Designing a minibinder against RraB

The target is the ribonuclease E inhibitor RraB from Terriglobus, or possibly one domain of it. The binding site spans several strands and an adjoining loop. All structures and binding effects here are computed, not measured.

Target sequence: MPTPTNIQSEIIRHRESNNERLKQMVDDQVNMETTRPVFLRFSAHNYDDAVGLSRMLFAKGMRLIQPEPQQDGHHWTVEVATKHNLRELTQEDFTCDLVTLASGVHATYDCWDFLSNDVAEETQEHNKVPEAQ

Starting binder, a helical chain of 75 residues: PSFSERVVEDLERIARKYRHLSPEILFSILSSYLERVIRENGLSPKTRRNLGRERYYIFDSARLINEEEERRRNQ

Backbone model:
């Protein structure tokens, strides 16, 4: 298990990020009550931990974005999809659960994202997804 | 259309064809198609991630359409 300081600092990091994103979503009039697909991204130090994390997330009913963990430099990335409204996604309890779950397998809960229909360009280069040209 | 656009169109076509099946089978079919595309084309990490997200969106949309169709049929 990581130390309490590491978990606490990760929770604070997410809290600050979530607060900033909530302000942006309110300004952009994003519907925070609608249940929608959301994407959660994690990083692990090695392939075996990433596989273990993938299996834990799958067991919780989440679906893998890629069938295998993806190497990104010295880390291995795991991304999953699930459904939540944005209010649930940004709550402290939800954040704490994911940070703690990741810490249990020596991984990090990096960030979350969602796919906007016409709004919220939270993934700047990501908006390329709608470019069917 | 671009390569990614063609893959998305194929995923949408597959989802329309099989949305009457259980969600587990539908997702498996879409995932198998995308895995083949990735393997055969050597896609960049960013492209693989984006298509994976599109697959999930397409899967979820098809599932919701099927649920609505069944609800109307059962009323």
């Amino acid at each position: 298990m990581p130390t309490p300081t590491n978990i606490q600092s990760e929770i604070i990091r997410h809290r600050e990020s979530n607060n900033e994103r909530l302000k942006q979503m309110v300004d952009d009039q994003v519907n925070m009550e609608t249940t929608r697909p959301v994407f959660l991204r994690f990083s692990a130090h090695n392939y075996d931990d990433a596989v273990g994390l993938s299996r834990m997330l799958f067991a919780k009913g989440m679906r893998l974005i890629q069938p295998e963990p993806q190497q990104d430099g010295h880390h291995w990335t795991v991304e999953v999809a699930t459904k939540h409204n944005l209010r649930e996604l940004t709550q402290e309890d939800f954040t704490c659960d994911l940070v703690t779950l990741a810490s249990g397998v020596h991984a990090t809960y990096d960030c979350w994202d969602f796919l906007s229909n016409d709004v919220a360009e939270e993934t700047q280069e990501h908006n390329k997804v709608p470019e069917a040209q | 259309p671009s390569f990614s656009e063609r893959v998305v169109e194929d995923l949408e076509r597959i989802a329309r064809k099989y949305r009457h099946l259980s969600p587990e089978i539908l997702f498996s079919i879409l995932s198998s198609y995308l895995e083949r595309v990735i393997r055969e084309n050597g896609l960049s990490p960013k492209t693989r991630r984006n298509l994976g997200r599109e697959r999930y969106y397409i899967f979820d949309s098809a599932r919701l359409i099927n649920e609505e169709e069944e609800r109307r049929r059962n009323q």

The binder's second and third helices face the target's strand residues Pro37, Phe39, Glu79 and Lys83 and the loop from Arg63 to Pro67. Each candidate mutates the reference, the best binder so far, and is compared with it.

What does Glu24Asp do in the second helix? The candidate is predicted to bind more tightly and becomes the reference. Glutamate had no lasting contact with the target, whereas aspartate forms a salt bridge with the target's Arg63. The shorter side chain apparently places the same charge better.

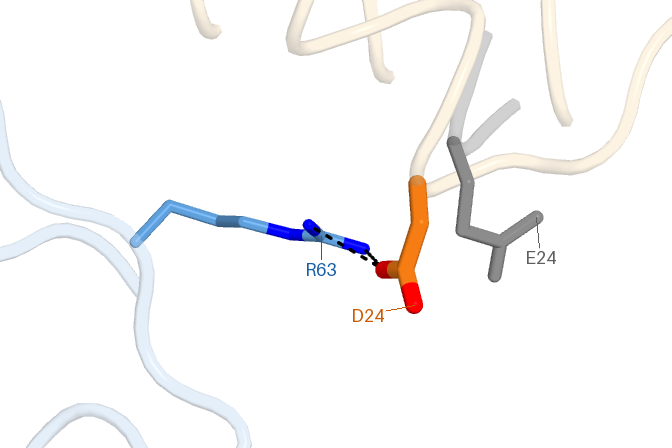
Glu24Asp beside the target's Arg63, with the old side chain gray, the new one orange and target residues blue. Only one of the repeated predictions is pictured each time, with dashes for its possible hydrogen bonds; the description keeps to bonds found in a majority of the models.

How does Asp24His/Phe27His/Glu35Asp fare along that helix? It is predicted to bind more weakly. His24 loses the salt bridge, His27 still lies against the target's Arg63, and Asp35 only grazes the target's Pro67, where glutamate rested. The binder also shifts. The lost charge pair is a plausible cause, but the mutations cannot be separated.

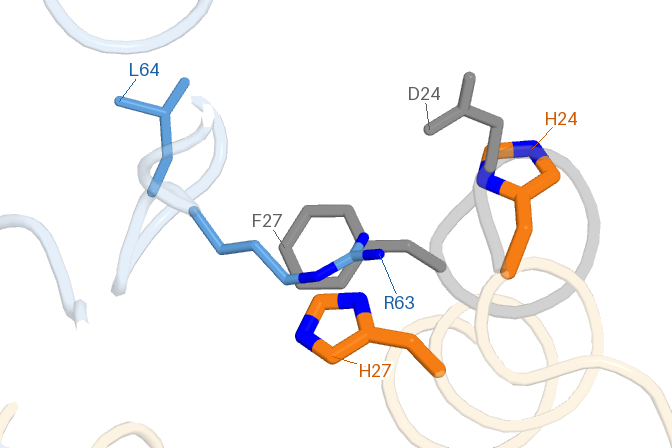
Phe27His and Asp24His with the target's Arg63 and Leu64.

What about Phe27His/Arg49Glu? Predicted binding is far weaker, and the binder cannot be placed reliably. Phe27 lay against the target's Arg63, while Arg49, in the third helix, touched the target's Glu79 close to its Arg41. Glutamate might relieve repulsion from Arg41 only to meet it from Glu79, though His27 may share the blame.

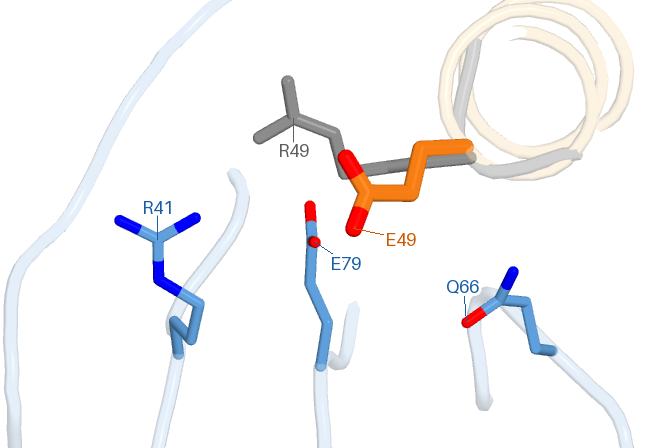
Arg49Glu, laid onto the earlier pose, with the target's Arg41, Gln66 and Glu79.

Where does Asp24Glu/Tyr56Lys/Phe59Pro lead? This candidate is predicted to bind far more weakly, with no dependable placement. It removes the aspartate that paired with the target's Arg63 and two third-helix rings: Tyr56 covered the target's Pro37, Phe39, Arg63 and Ala81, and Phe59 touched Arg63. Proline also tends to break helices, so any of the three could contribute.

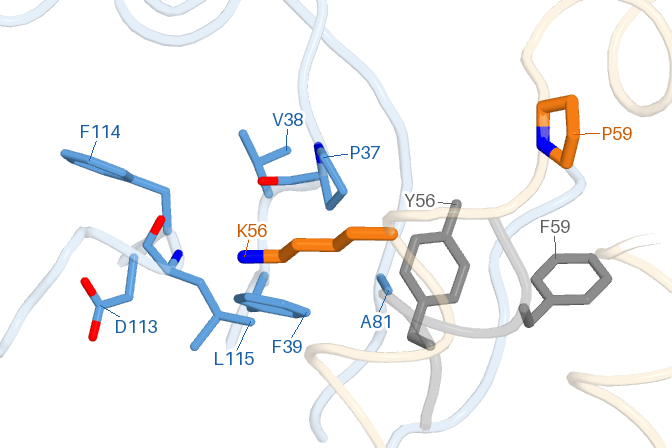
Tyr56Lys and Phe59Pro, laid onto the earlier pose, with target residues including Pro37, Phe39 and Ala81.

What follows from Arg16Tyr in the first helix? Binding is predicted to be tighter, and the mutation is kept. Neither residue holds a contact with the target. The binder moves, and its Arg53 loses packing against the target's Asp113, but the contacts do not explain the gain.

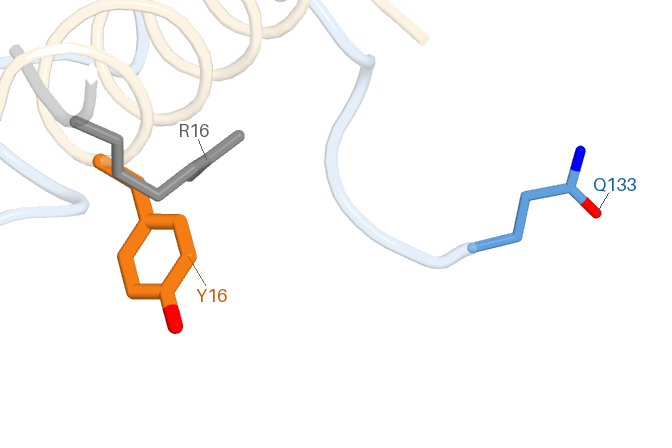
Arg16Tyr with the target's Gln133.

And Thr47His, in the third helix? It is predicted to bind more weakly. Neither threonine nor histidine consistently touches the target, so the contacts offer no reason.

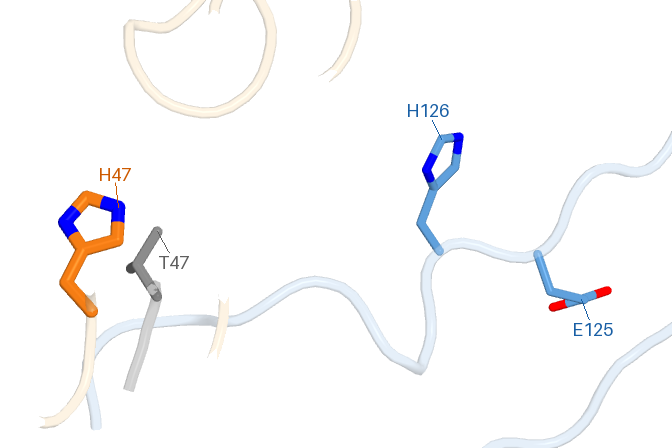
Thr47His with the target's Glu125 and His126.

How does Arg53His compare, further along that helix? The prediction is weaker binding. Arginine lay against the target's Phe39 and Ile65 and formed salt bridges with its Glu79 and Asp113. Histidine keeps that packing and hydrogen-bonds to Glu79, but both bridges vanish. The shifted binder gains a backbone hydrogen bond between its Arg48 and the target's Gln66, yet this acidic patch seems to prefer a long, positive side chain.

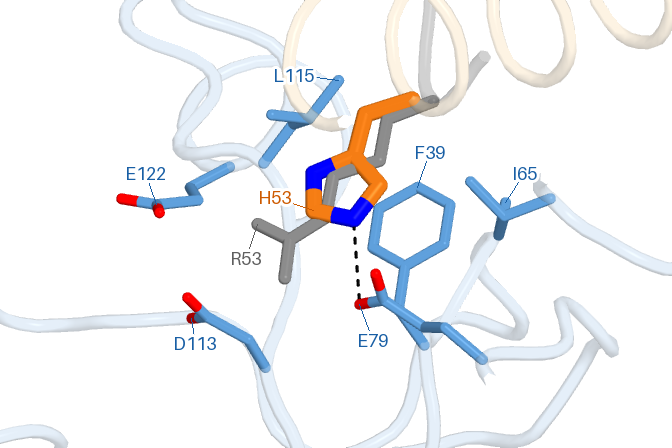
Arg53His with target residues including Phe39, Ile65, Glu79 and Asp113.

What comes of Asp60Glu, also in the third helix? The candidate is predicted to bind far more weakly. Glutamate keeps the salt bridge to the target's Lys83 but loses aspartate's contact with the target's Pro37. The binder shifts, again gaining the bond from its Arg48 to the target's Gln66. The extra carbon may spoil the spacing, though these contacts hardly explain so large a drop.

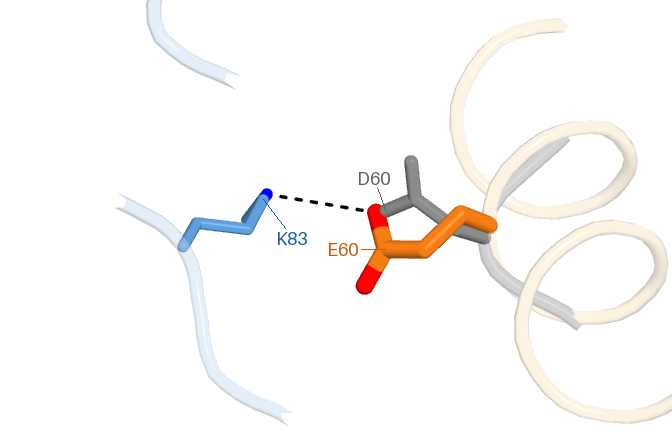
Asp60Glu with the target's Lys83, the old binder laid onto the new pose.

What does Glu12Ala/Phe27Trp bring? It is predicted to bind more tightly and becomes the reference. Position 12, in the first helix, stays clear of the target, while tryptophan takes over phenylalanine's contact with the target's Arg63. A broader ring may suit arginine's flat, charged tip, but neither mutation is tested alone. As the binder resettles, its Arg48 and Tyr56 let go of the target's Gln70 and Phe39, respectively.

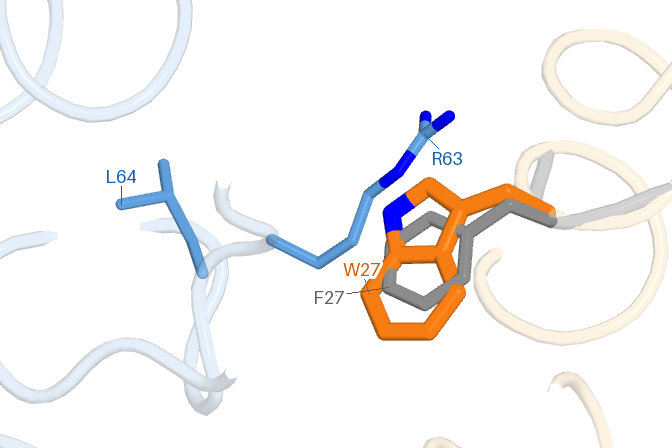
Phe27Trp with the target's Arg63 and Leu64, the old binder laid onto the new pose.

What happens with Glu35Lys? Weaker binding is predicted. Both side chains rest against the target's Pro67, although the binder moves. The charge reversal may matter, but no lost contact accounts for the result.

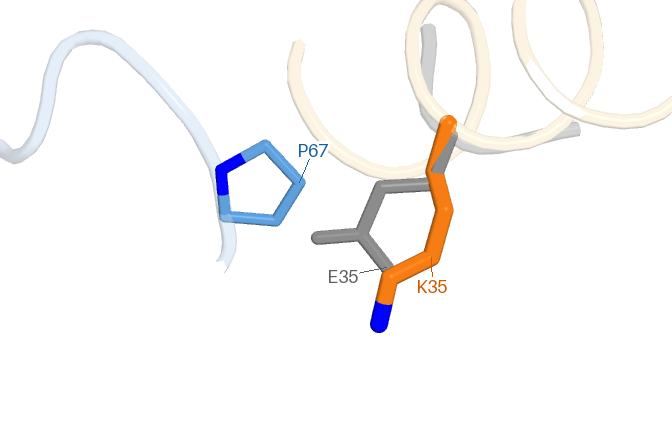
Glu35Lys with the target's Pro67.

How about Asp60Ser? Predicted binding is far weaker. Aspartate's packing and salt bridge with the target's Lys83 give way to a hydrogen bond, and the binder shifts. Since glutamate also fared badly, the position appears to need both aspartate's charge and its short reach.

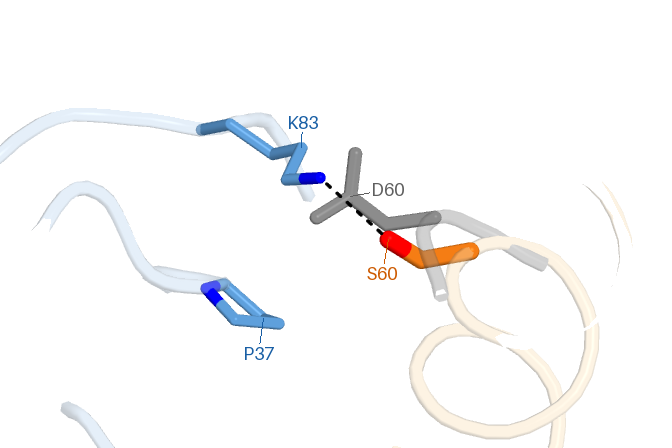
Asp60Ser with the target's Pro37 and Lys83.

What is the effect of Pro23Ala/Arg55Met/Tyr57Val? This candidate is predicted to bind more tightly, and all three mutations carry forward. Ala23, like proline, only brushes the target's Arg63. Met55 gives up arginine's hydrogen bonds to the target backbone at Leu64 and Ile65, and Val57 keeps the target's Pro37 but releases its Leu115.

The binder repositions: its Arg48 regains the target's Gln70, and its Arg53 trades the target's Ile65 for Leu115, nearing the like-charged Arg41. Better seating or a steadier second helix might explain the gain, but no single mutation can be credited.

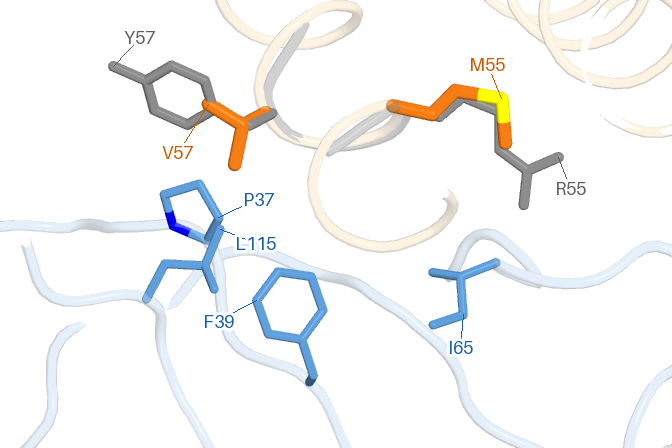
Tyr57Val and Arg55Met with the target's Pro37, Phe39, Ile65 and Leu115, the old binder laid onto the new pose.

Where does Tyr56Glu leave the binder? It is predicted to bind far more weakly. In the reference, tyrosine spans the target's Pro37, Phe39, Arg63, Ala81, Thr82 and Lys83. Glutamate holds none of them, and the binder sits differently altogether. The ring probably anchors the interface by covering a partly nonpolar surface that a small, charged group cannot fill.

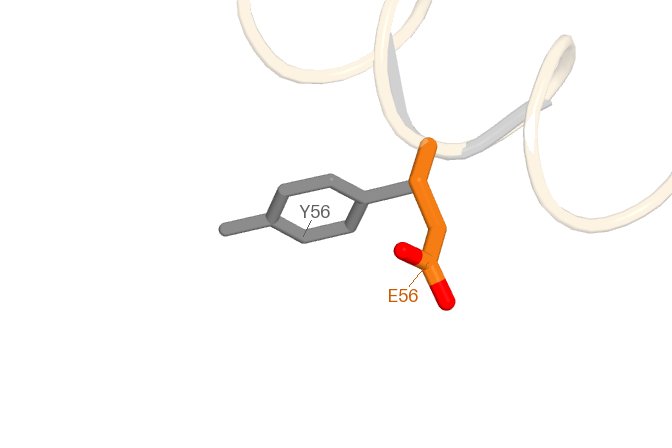
Tyr56Glu, the old binder laid onto the new pose, with no target residue close enough to draw.

What of Trp27Glu/Glu35Met? The prediction is far weaker binding, even though Glu27 adds a salt bridge to the target's Arg63 and Met35 still meets its Pro67. The binder's Tyr56 slides off the target's Pro37, Phe39 and Thr82 toward Ile65, while the binder's Glu54 and Val57 settle against the target's Leu115. Displacing the tyrosine may cost more than the new contacts return, and either mutation could be responsible.

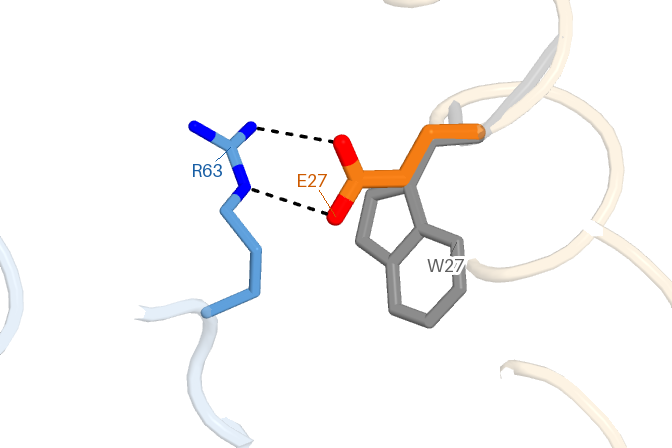
Trp27Glu with the target's Arg63, the old binder laid onto the new pose.

How does Arg48Gln/Glu54Lys play out in the third helix? Binding is predicted to be tighter, making this the reference. Gln48 keeps the hydrogen bond to the target's Gln70 and adds contact with its Gln66. Glu54 only grazed the target's Leu115, whereas Lys54 lies against Thr123 in a target helix. The binder shifts, bringing its Val8, Glu9 and Ala12 against the target's His126. Lysine may suit that acid-rich helix, though the gain belongs to the pair.

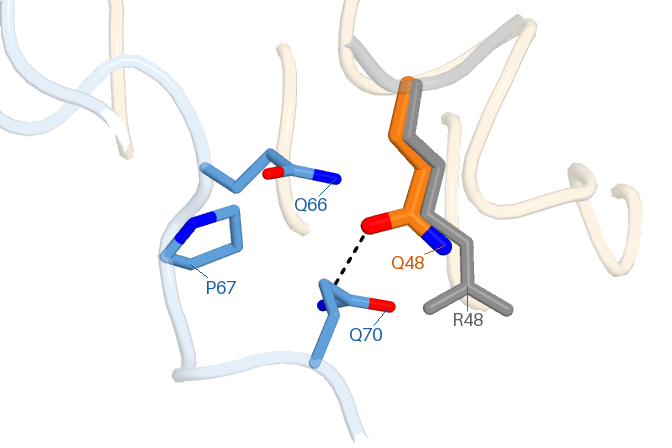
Arg48Gln with the target's Gln66, Pro67 and Gln70, the old binder laid onto the new pose.

What results from Ala12Gln/Tyr56His? The candidate is predicted to bind far more weakly, and its position is uncertain. Glutamine might crowd the target's His126, which alanine touched, and histidine offers a smaller, more polar ring for tyrosine's broad patch. The latter fits the other replacements of Tyr56 but is not isolated here.

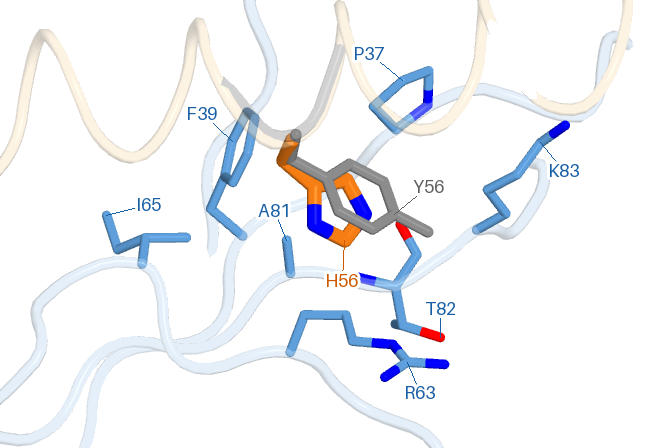
Tyr56His, laid onto the earlier pose, with target residues including Pro37, Phe39, Arg63 and Lys83.

What does Asp24Ser/Pro45Glu do? It is predicted to bind about as tightly as the reference, which stays. Ser24 loses the salt bridge to the target's Arg63, and the binder's Phe59 also leaves that residue. In the third helix, Glu45 replaces proline's backbone hydrogen bond to the target's Gln66 with its own hydrogen bond and touches the target's Gln70. The binder's Tyr16 also reaches the target's Val129. Gains and losses may cancel.

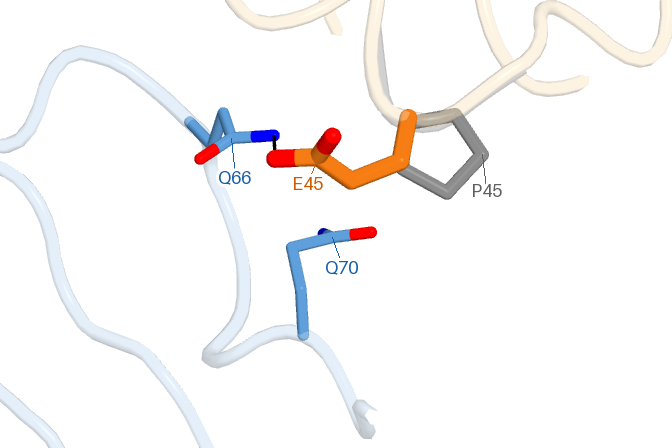
Pro45Glu with the target's Gln66 and Gln70.

The best design carries Glu12Ala/Arg16Tyr/Pro23Ala/Glu24Asp/Phe27Trp/Arg48Gln/Glu54Lys/Arg55Met/Tyr57Val. It is predicted to bind far more tightly than the start, with a confidently modelled interface.

Final sequence: PSFSERVVEDLARIAYKYRHLSADILWSILSSYLERVIRENGLSPKTQRNLGRKMYVIFDSARLINEEEERRRNQ

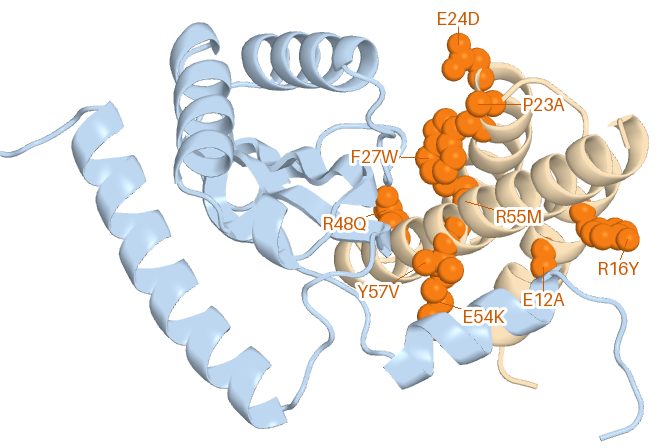
The final complex, target pale blue and binder pale orange, with side chains that differ from the start as orange spheres.

What, then, does RraB want? The predictions favor a third helix with a large aromatic, Tyr56, over the target's Pro37, Phe39 and Ala81. Beside it they favor short, acidic Asp60 against the target's Lys83 and long, positive Arg53 against its Glu79 and Asp113. The target's Arg63 is well served by the binder's Asp24 and a broad ring at 27, although losing the aspartate can apparently be offset.

With less certainty, since they arrived together, the predictions favor the binder's Gln48 at the target's Gln66 and Gln70 and its Lys54 at Thr123, with Ala12 resting against the target's His126. They argue against shrinking or charging binder residue 56, lengthening or neutralizing 60, histidine at 47 or 53, and lysine at 35. An added salt bridge is a poor trade if the central tyrosine moves off its patch.